# Editing a helical minibinder against TTHA0372

A phenylalanine sits beside a proline on a loop of the target, the UPF0102 protein TTHA0372 from Thermaceae. Together they offer a nonpolar patch next to an arginine-rich helix.

Target sequence: MGALRGRWAEEEALRFLLGKGYRLLWRNRRTPFGEVDLFMEKDGVYVVVEVKQRASARFGAPLEAITPGKVRRLLQSARFLLGRDDLPVRLEAVLVHGTPKDFRLEHLVLEL

Starting binder, 84 residues: QSEEEKKHEKAMVKKAKENIKELRKKLKKTSSIKSQIMYLTEIIELVKGMKAFLKENGGDPDDLEEELEEDEELLEELLRRLRQ

All structures and binding outcomes here come from computation, and none from measurement.

At the start, binder helix 1 lays Met12, Val13 and Ala16 against the target's Pro32–Phe33 loop, while helix 2 meets it with Leu46, Met50 and Phe53. Binder Glu42 and Glu56 form salt bridges with target Arg73 and Arg30, respectively. Each variant is made from the parent, the best binder so far, and compared with it.

1. Glu45 to Phe, in helix 2, is computed to be strongly unfavorable. The glutamate lies against target Arg73, and with the ring in its place the binder cannot be placed reliably. A flexible acid probably suits this basic surface better than a bulky aromatic group.

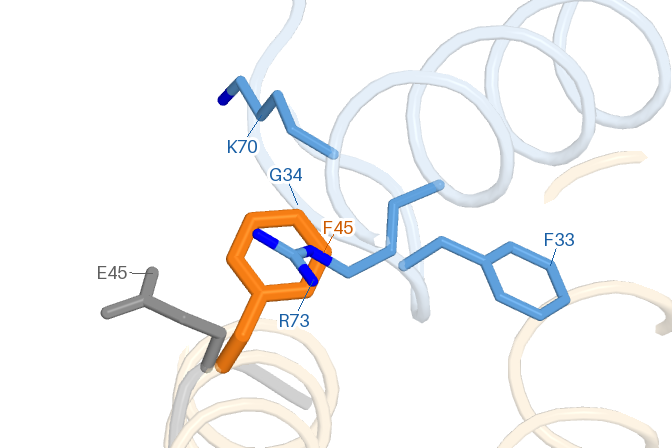
Glu45 to Phe on the parent's pose near target Phe33, Lys70 and Arg73, with the old side chain gray, the new one orange and target residues blue. These views use one predicted model apiece and draw its polar contacts as dashes; the text goes by what most predictions agree on, which may be fewer bonds.

2. Glu42 to Lys with Glu45 to Gly underperforms badly in silico. Both glutamates meet target Arg73 in the parent, and the variant yields no trustworthy complex. Lysine may repel the arginine and glycine may loosen helix 2, but their effects cannot be separated.

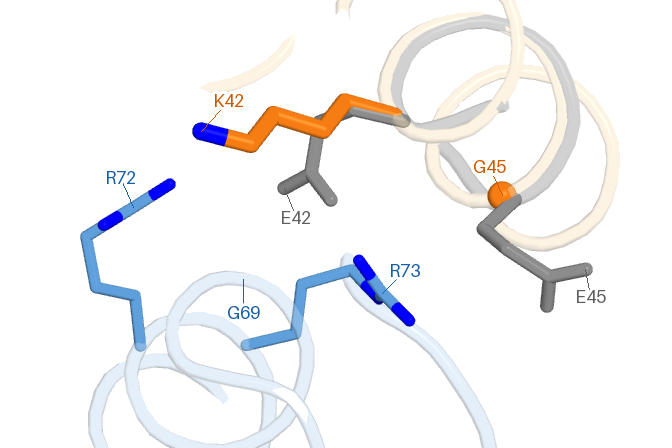
Glu42 to Lys and Glu45 to Gly on the parent's pose, with target Gly69, Arg72 and Arg73.

3. Lys25 to Glu leaves predicted binding about the same. Neither residue at this helix 1 position keeps contact with the target, which may be why the charge reversal is tolerated. The parent stays.

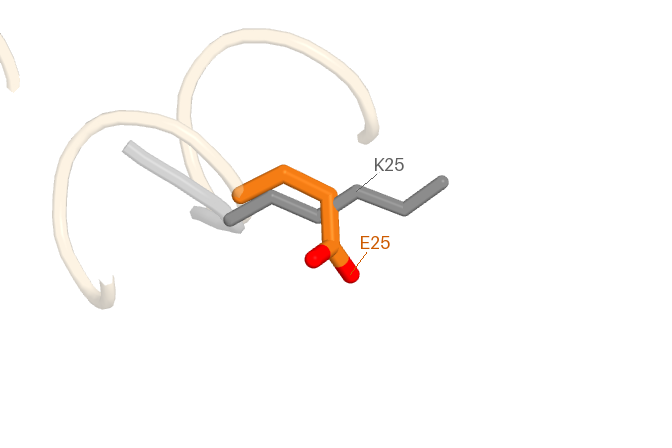
Lys25 to Glu, with no target residue close enough to draw.

4. For Ala52 to Ile, in helix 2, the predicted effect is negative. Isoleucine rests against target Arg30, which alanine only grazes. However, binder Glu42, Glu45 and Met50 lose their packing against target Gly69, Arg73 and Pro32, respectively. The added bulk seems to disturb the seating of the helix.

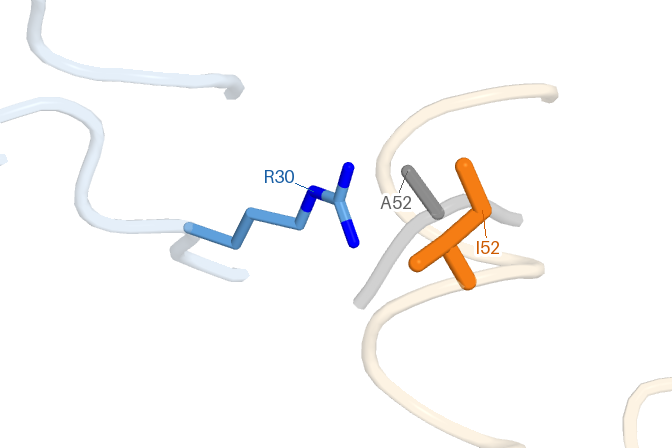
Ala52 to Ile beside target Arg30.

5. Glu45 to Gln with Gly49 to Ala is predicted to diminish binding sharply, and the binder's placement becomes uncertain. One edit removes a negative charge beside target Arg73. The other adds a methyl group where helix 2 skims target Thr31, Pro32 and Gly34. Either lost attraction or crowding could be responsible.

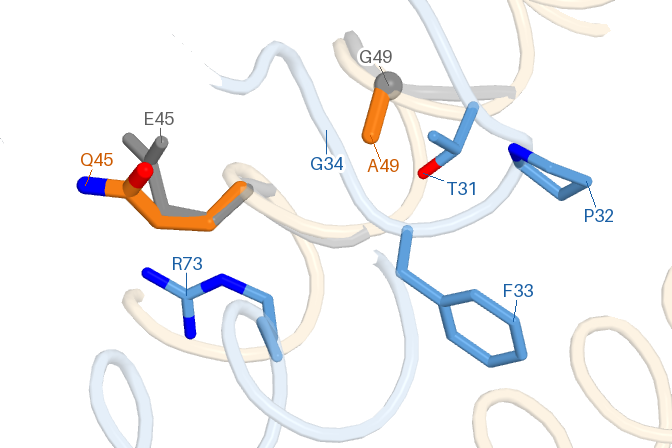
Glu45 to Gln and Gly49 to Ala on the parent's pose, with target Thr31 through Gly34 and Arg73.

6. Asn19 to Met, in helix 1, outperforms the parent in silico. A hydrogen bond to target Gln76 gives way to packing against both Gln76 and Phe33, suggesting that a longer, nonpolar chain covers the ring better. Binder His8 also gains contact with target Phe80, and binder Glu42 a salt bridge with target Arg72. This variant becomes the parent.

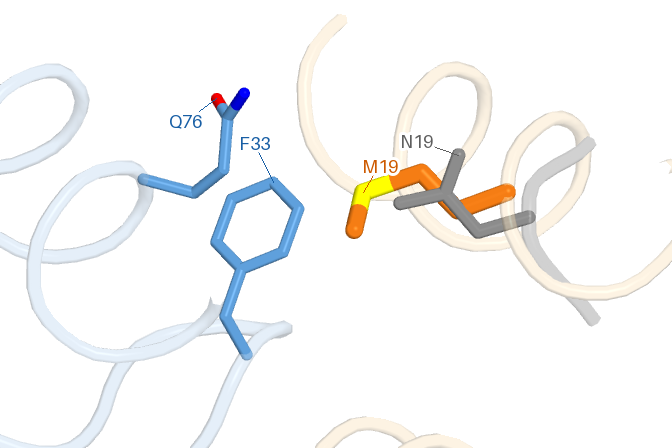
Asn19 to Met with target Phe33 and Gln76.

7. Glu18 to Arg has a large negative predicted effect. This helix 1 glutamate has no lasting target contact, yet the variant lacks a dependable docking arrangement. The contacts do not explain the result, though added positive charge may be unwelcome near a basic site.

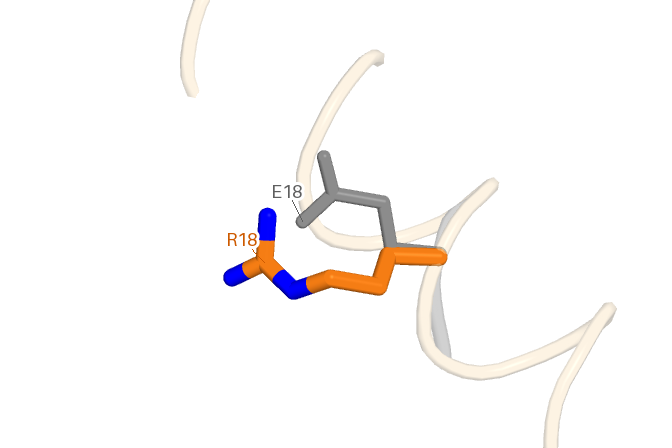
Glu18 to Arg on the parent's pose, with no target residue within drawing range.

8. Lys15 to Asn with Ala16 to Gly is computed to be highly unfavorable. Both original helix 1 residues lean on target Phe33, and the variant cannot be positioned with confidence. Shortening them plausibly uncovers the ring, and both replacements are poorer helix formers, but neither edit can be singled out.

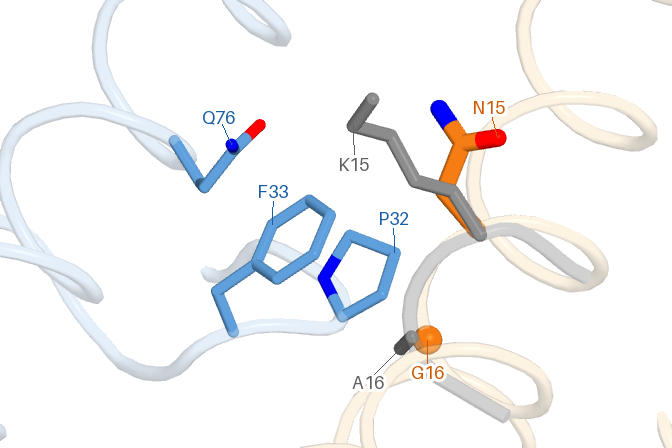
Lys15 to Asn and Ala16 to Gly on the parent's pose, with target Pro32, Phe33 and Gln76.

9. Met50 to Leu, in helix 2, is predicted to boost binding. Both residues sit against target Pro32 and share a backbone-to-backbone hydrogen bond with it, so the contacts leave the gain unexplained. Leucine may fill the same space with less flexibility to lose. The edit is carried forward alongside Met19.

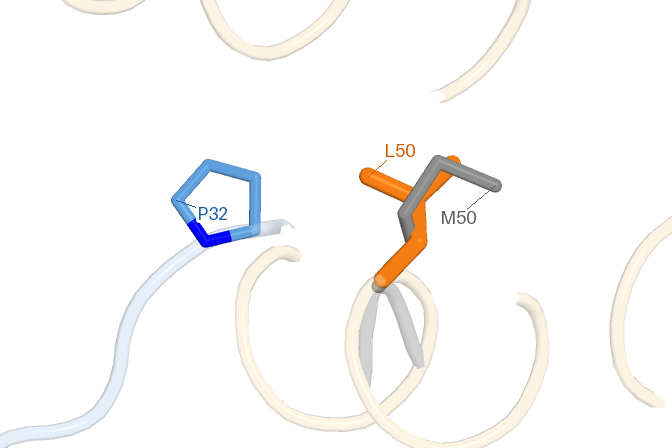
Met50 to Leu beside target Pro32.

10. Glu42 to Gln with Gly49 to Ile underperforms by a wide margin in silico, giving no reliable complex. Glutamine cannot keep the salt bridge to target Arg73, and isoleucine adds bulk where helix 2 passes close to the target loop. This echoes variants 2 and 5, although neither position is edited alone.

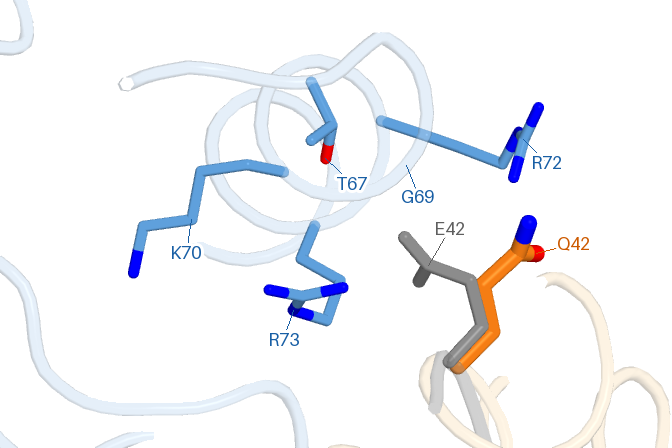
Glu42 to Gln on the parent's pose, near target Gly69, Arg72 and Arg73.

11. Ala16 to Val is predicted to diminish binding greatly. Valine still touches target Pro32 and Phe33, but binder Met12, Lys15 and Met19 lose contact with target Arg79, Phe33 and Gln76, respectively. The branched side chain may act as a wedge, holding helix 1 off a surface that alanine lets it approach.

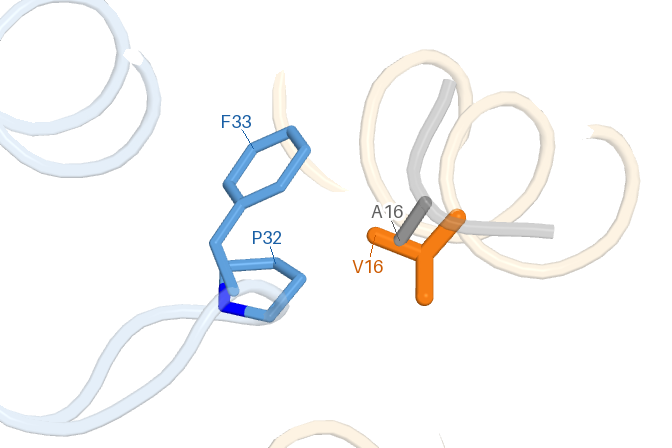
Ala16 to Val with target Pro32 and Phe33.

12. For Met12 to Ile, the predicted effect is strongly negative. Methionine reaches from helix 1 to target Phe33, Arg79 and Phe80, whereas the variant's binding geometry is unresolved. Isoleucine branches right next to the backbone, a shape that may fit poorly by these rings.

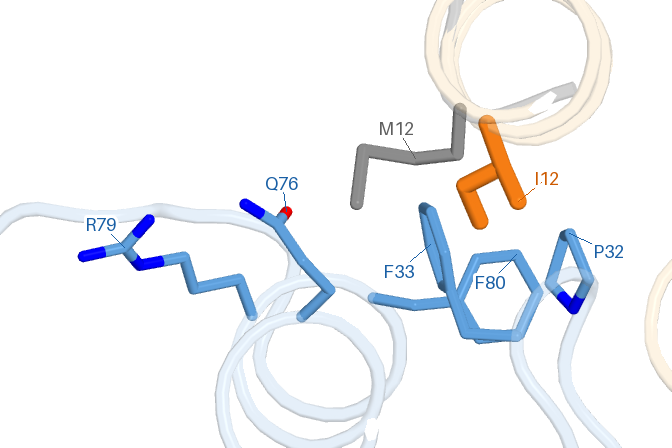
Met12 to Ile on the parent's pose, near target Phe33, Arg79 and Phe80.

13. Met12 to Gly with Leu23 to Tyr, both in helix 1, is computed to be favorable. Glycine only brushes target Pro32, Phe33 and Phe80, while tyrosine just reaches target Gly69 and Arg72 from a position that had no stable contact. Binder Glu22 gains a salt bridge with target Arg72, although binder Lys15 now brings a like charge near that arginine. Binder His8, Glu9 and Val13 lose packing against target Gly83, Phe80 and Pro32, respectively. The helix may be settling toward Arg72, but neither edit can take the credit alone. Both enter the parent.

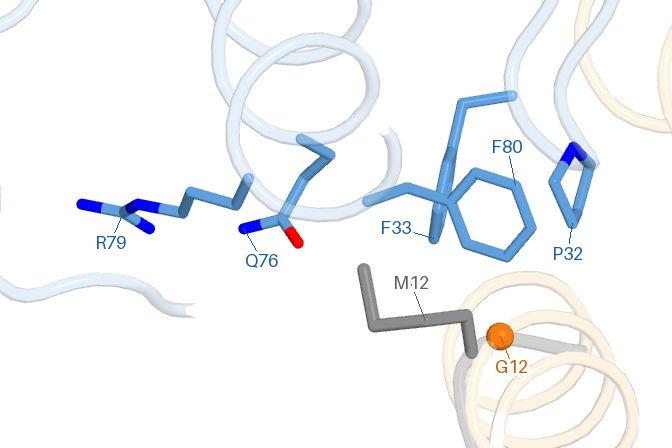
Met12 to Gly with target Pro32, Phe33, Gln76, Arg79 and Phe80.

14. Lys15 to Val underperforms in silico. The edit removes the like charge near target Arg72, but the binder shifts, and valine meets target Arg79, Gly83 and Arg84 instead of Phe33. Other new contacts form, yet binder His8 loses its hydrogen bond and packing with target Phe80, and binder Ala16 leaves target Pro32. Lysine's long aliphatic stem may help hold the parent's arrangement.

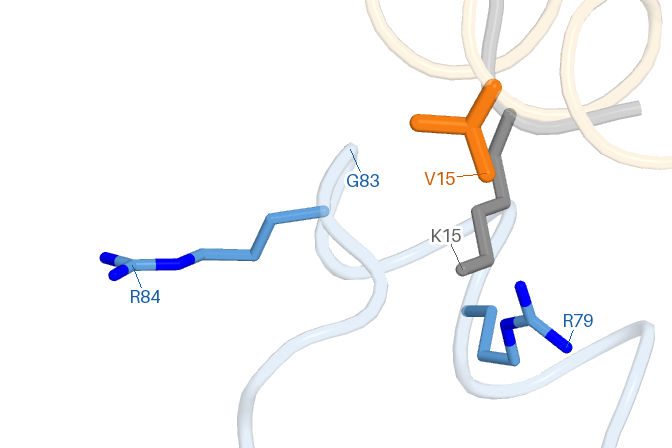
Lys15 to Val, with the parent laid onto the new pose near target Arg79, Gly83 and Arg84.

15. Lys29 to Ala is computed to be roughly neutral. This helix 1 position makes no persistent target contact before or after, so its side chain appears to matter little at the interface. The edit is not kept.

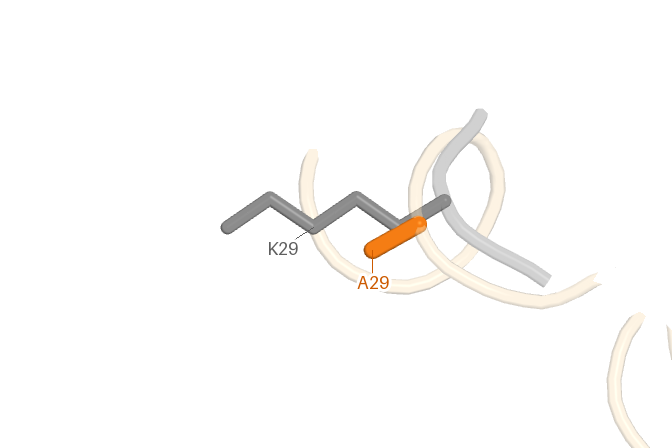
Lys29 to Ala, with no target residue near enough to show.

16. Val13 to Ile with Leu46 to Ser has a negative predicted effect. Leucine spans target Phe33 and Arg73, while serine keeps only Phe33. Position 13 trades a faint touch on target Pro32 for one on Phe80. The binder moves, pulling its His8 off target Phe80 and its Lys15 off target Phe33. Losing leucine's nonpolar bulk is a plausible cause, though the isoleucine may contribute.

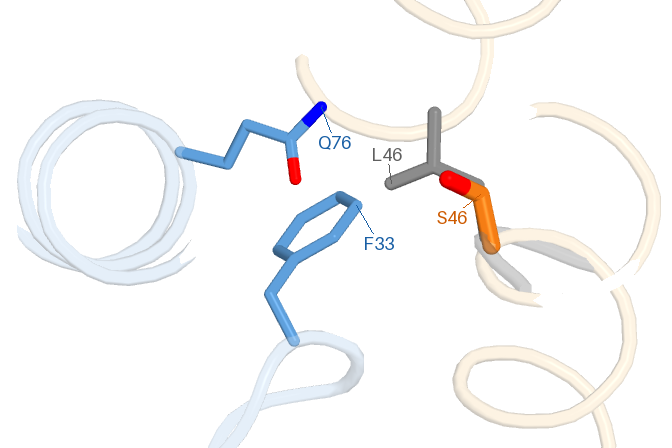
Leu46 to Ser, with the parent laid onto the new pose near target Phe33 and Gln76.

The best design overall is variant 13, which carries Met12 to Gly, Asn19 to Met, Leu23 to Tyr and Met50 to Leu. It far outperforms the starting binder in silico, and its interface is predicted with confidence.

Final sequence: QSEEEKKHEKAGVKKAKEMIKEYRKKLKKTSSIKSQIMYLTEIIELVKGLKAFLKENGGDPDDLEEELEEDEELLEELLRRLRQ

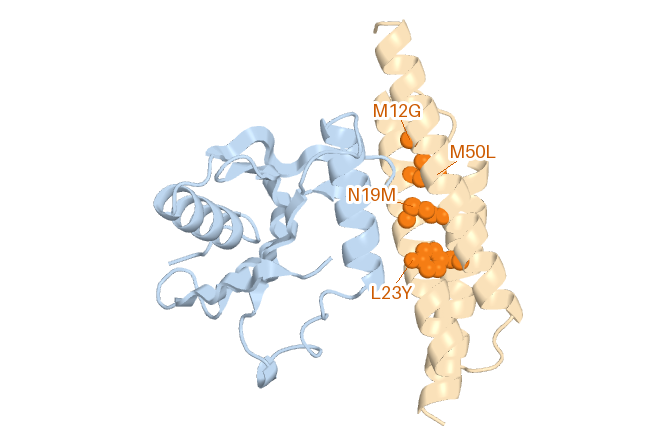
The final complex, with the target pale blue, the binder pale orange and side chains that differ from the start as orange spheres.

The predictions favor a binder that encloses target Pro32 and Phe33 in closely fitted, mostly nonpolar packing. Helix 1 supplies a small Ala16, a flexible Met19 and the long side chain of Lys15, while helix 2 supplies Leu46, Leu50 and the aromatic Phe53. Binder His8 and Phe53 also cover target Phe80. Around this core, the models favor acids facing the target's arginines: Glu42 and Glu45 at Arg73, Glu22 at Arg72 and Glu56 at Arg30. The roles of binder positions 8, 22, 53 and 56 rest on modelled contacts alone.

The predictions argue against the branched valine or isoleucine tried at binder positions 12, 15, 16 and 52, against phenylalanine at 45 and against arginine at 18. More tentatively, since the evidence comes from paired edits, they favor keeping Glu42, Leu46 and the tiny Gly49, and adopting Gly12 together with Tyr23. A new local contact appears to be worth little if it unseats the rest of the helix.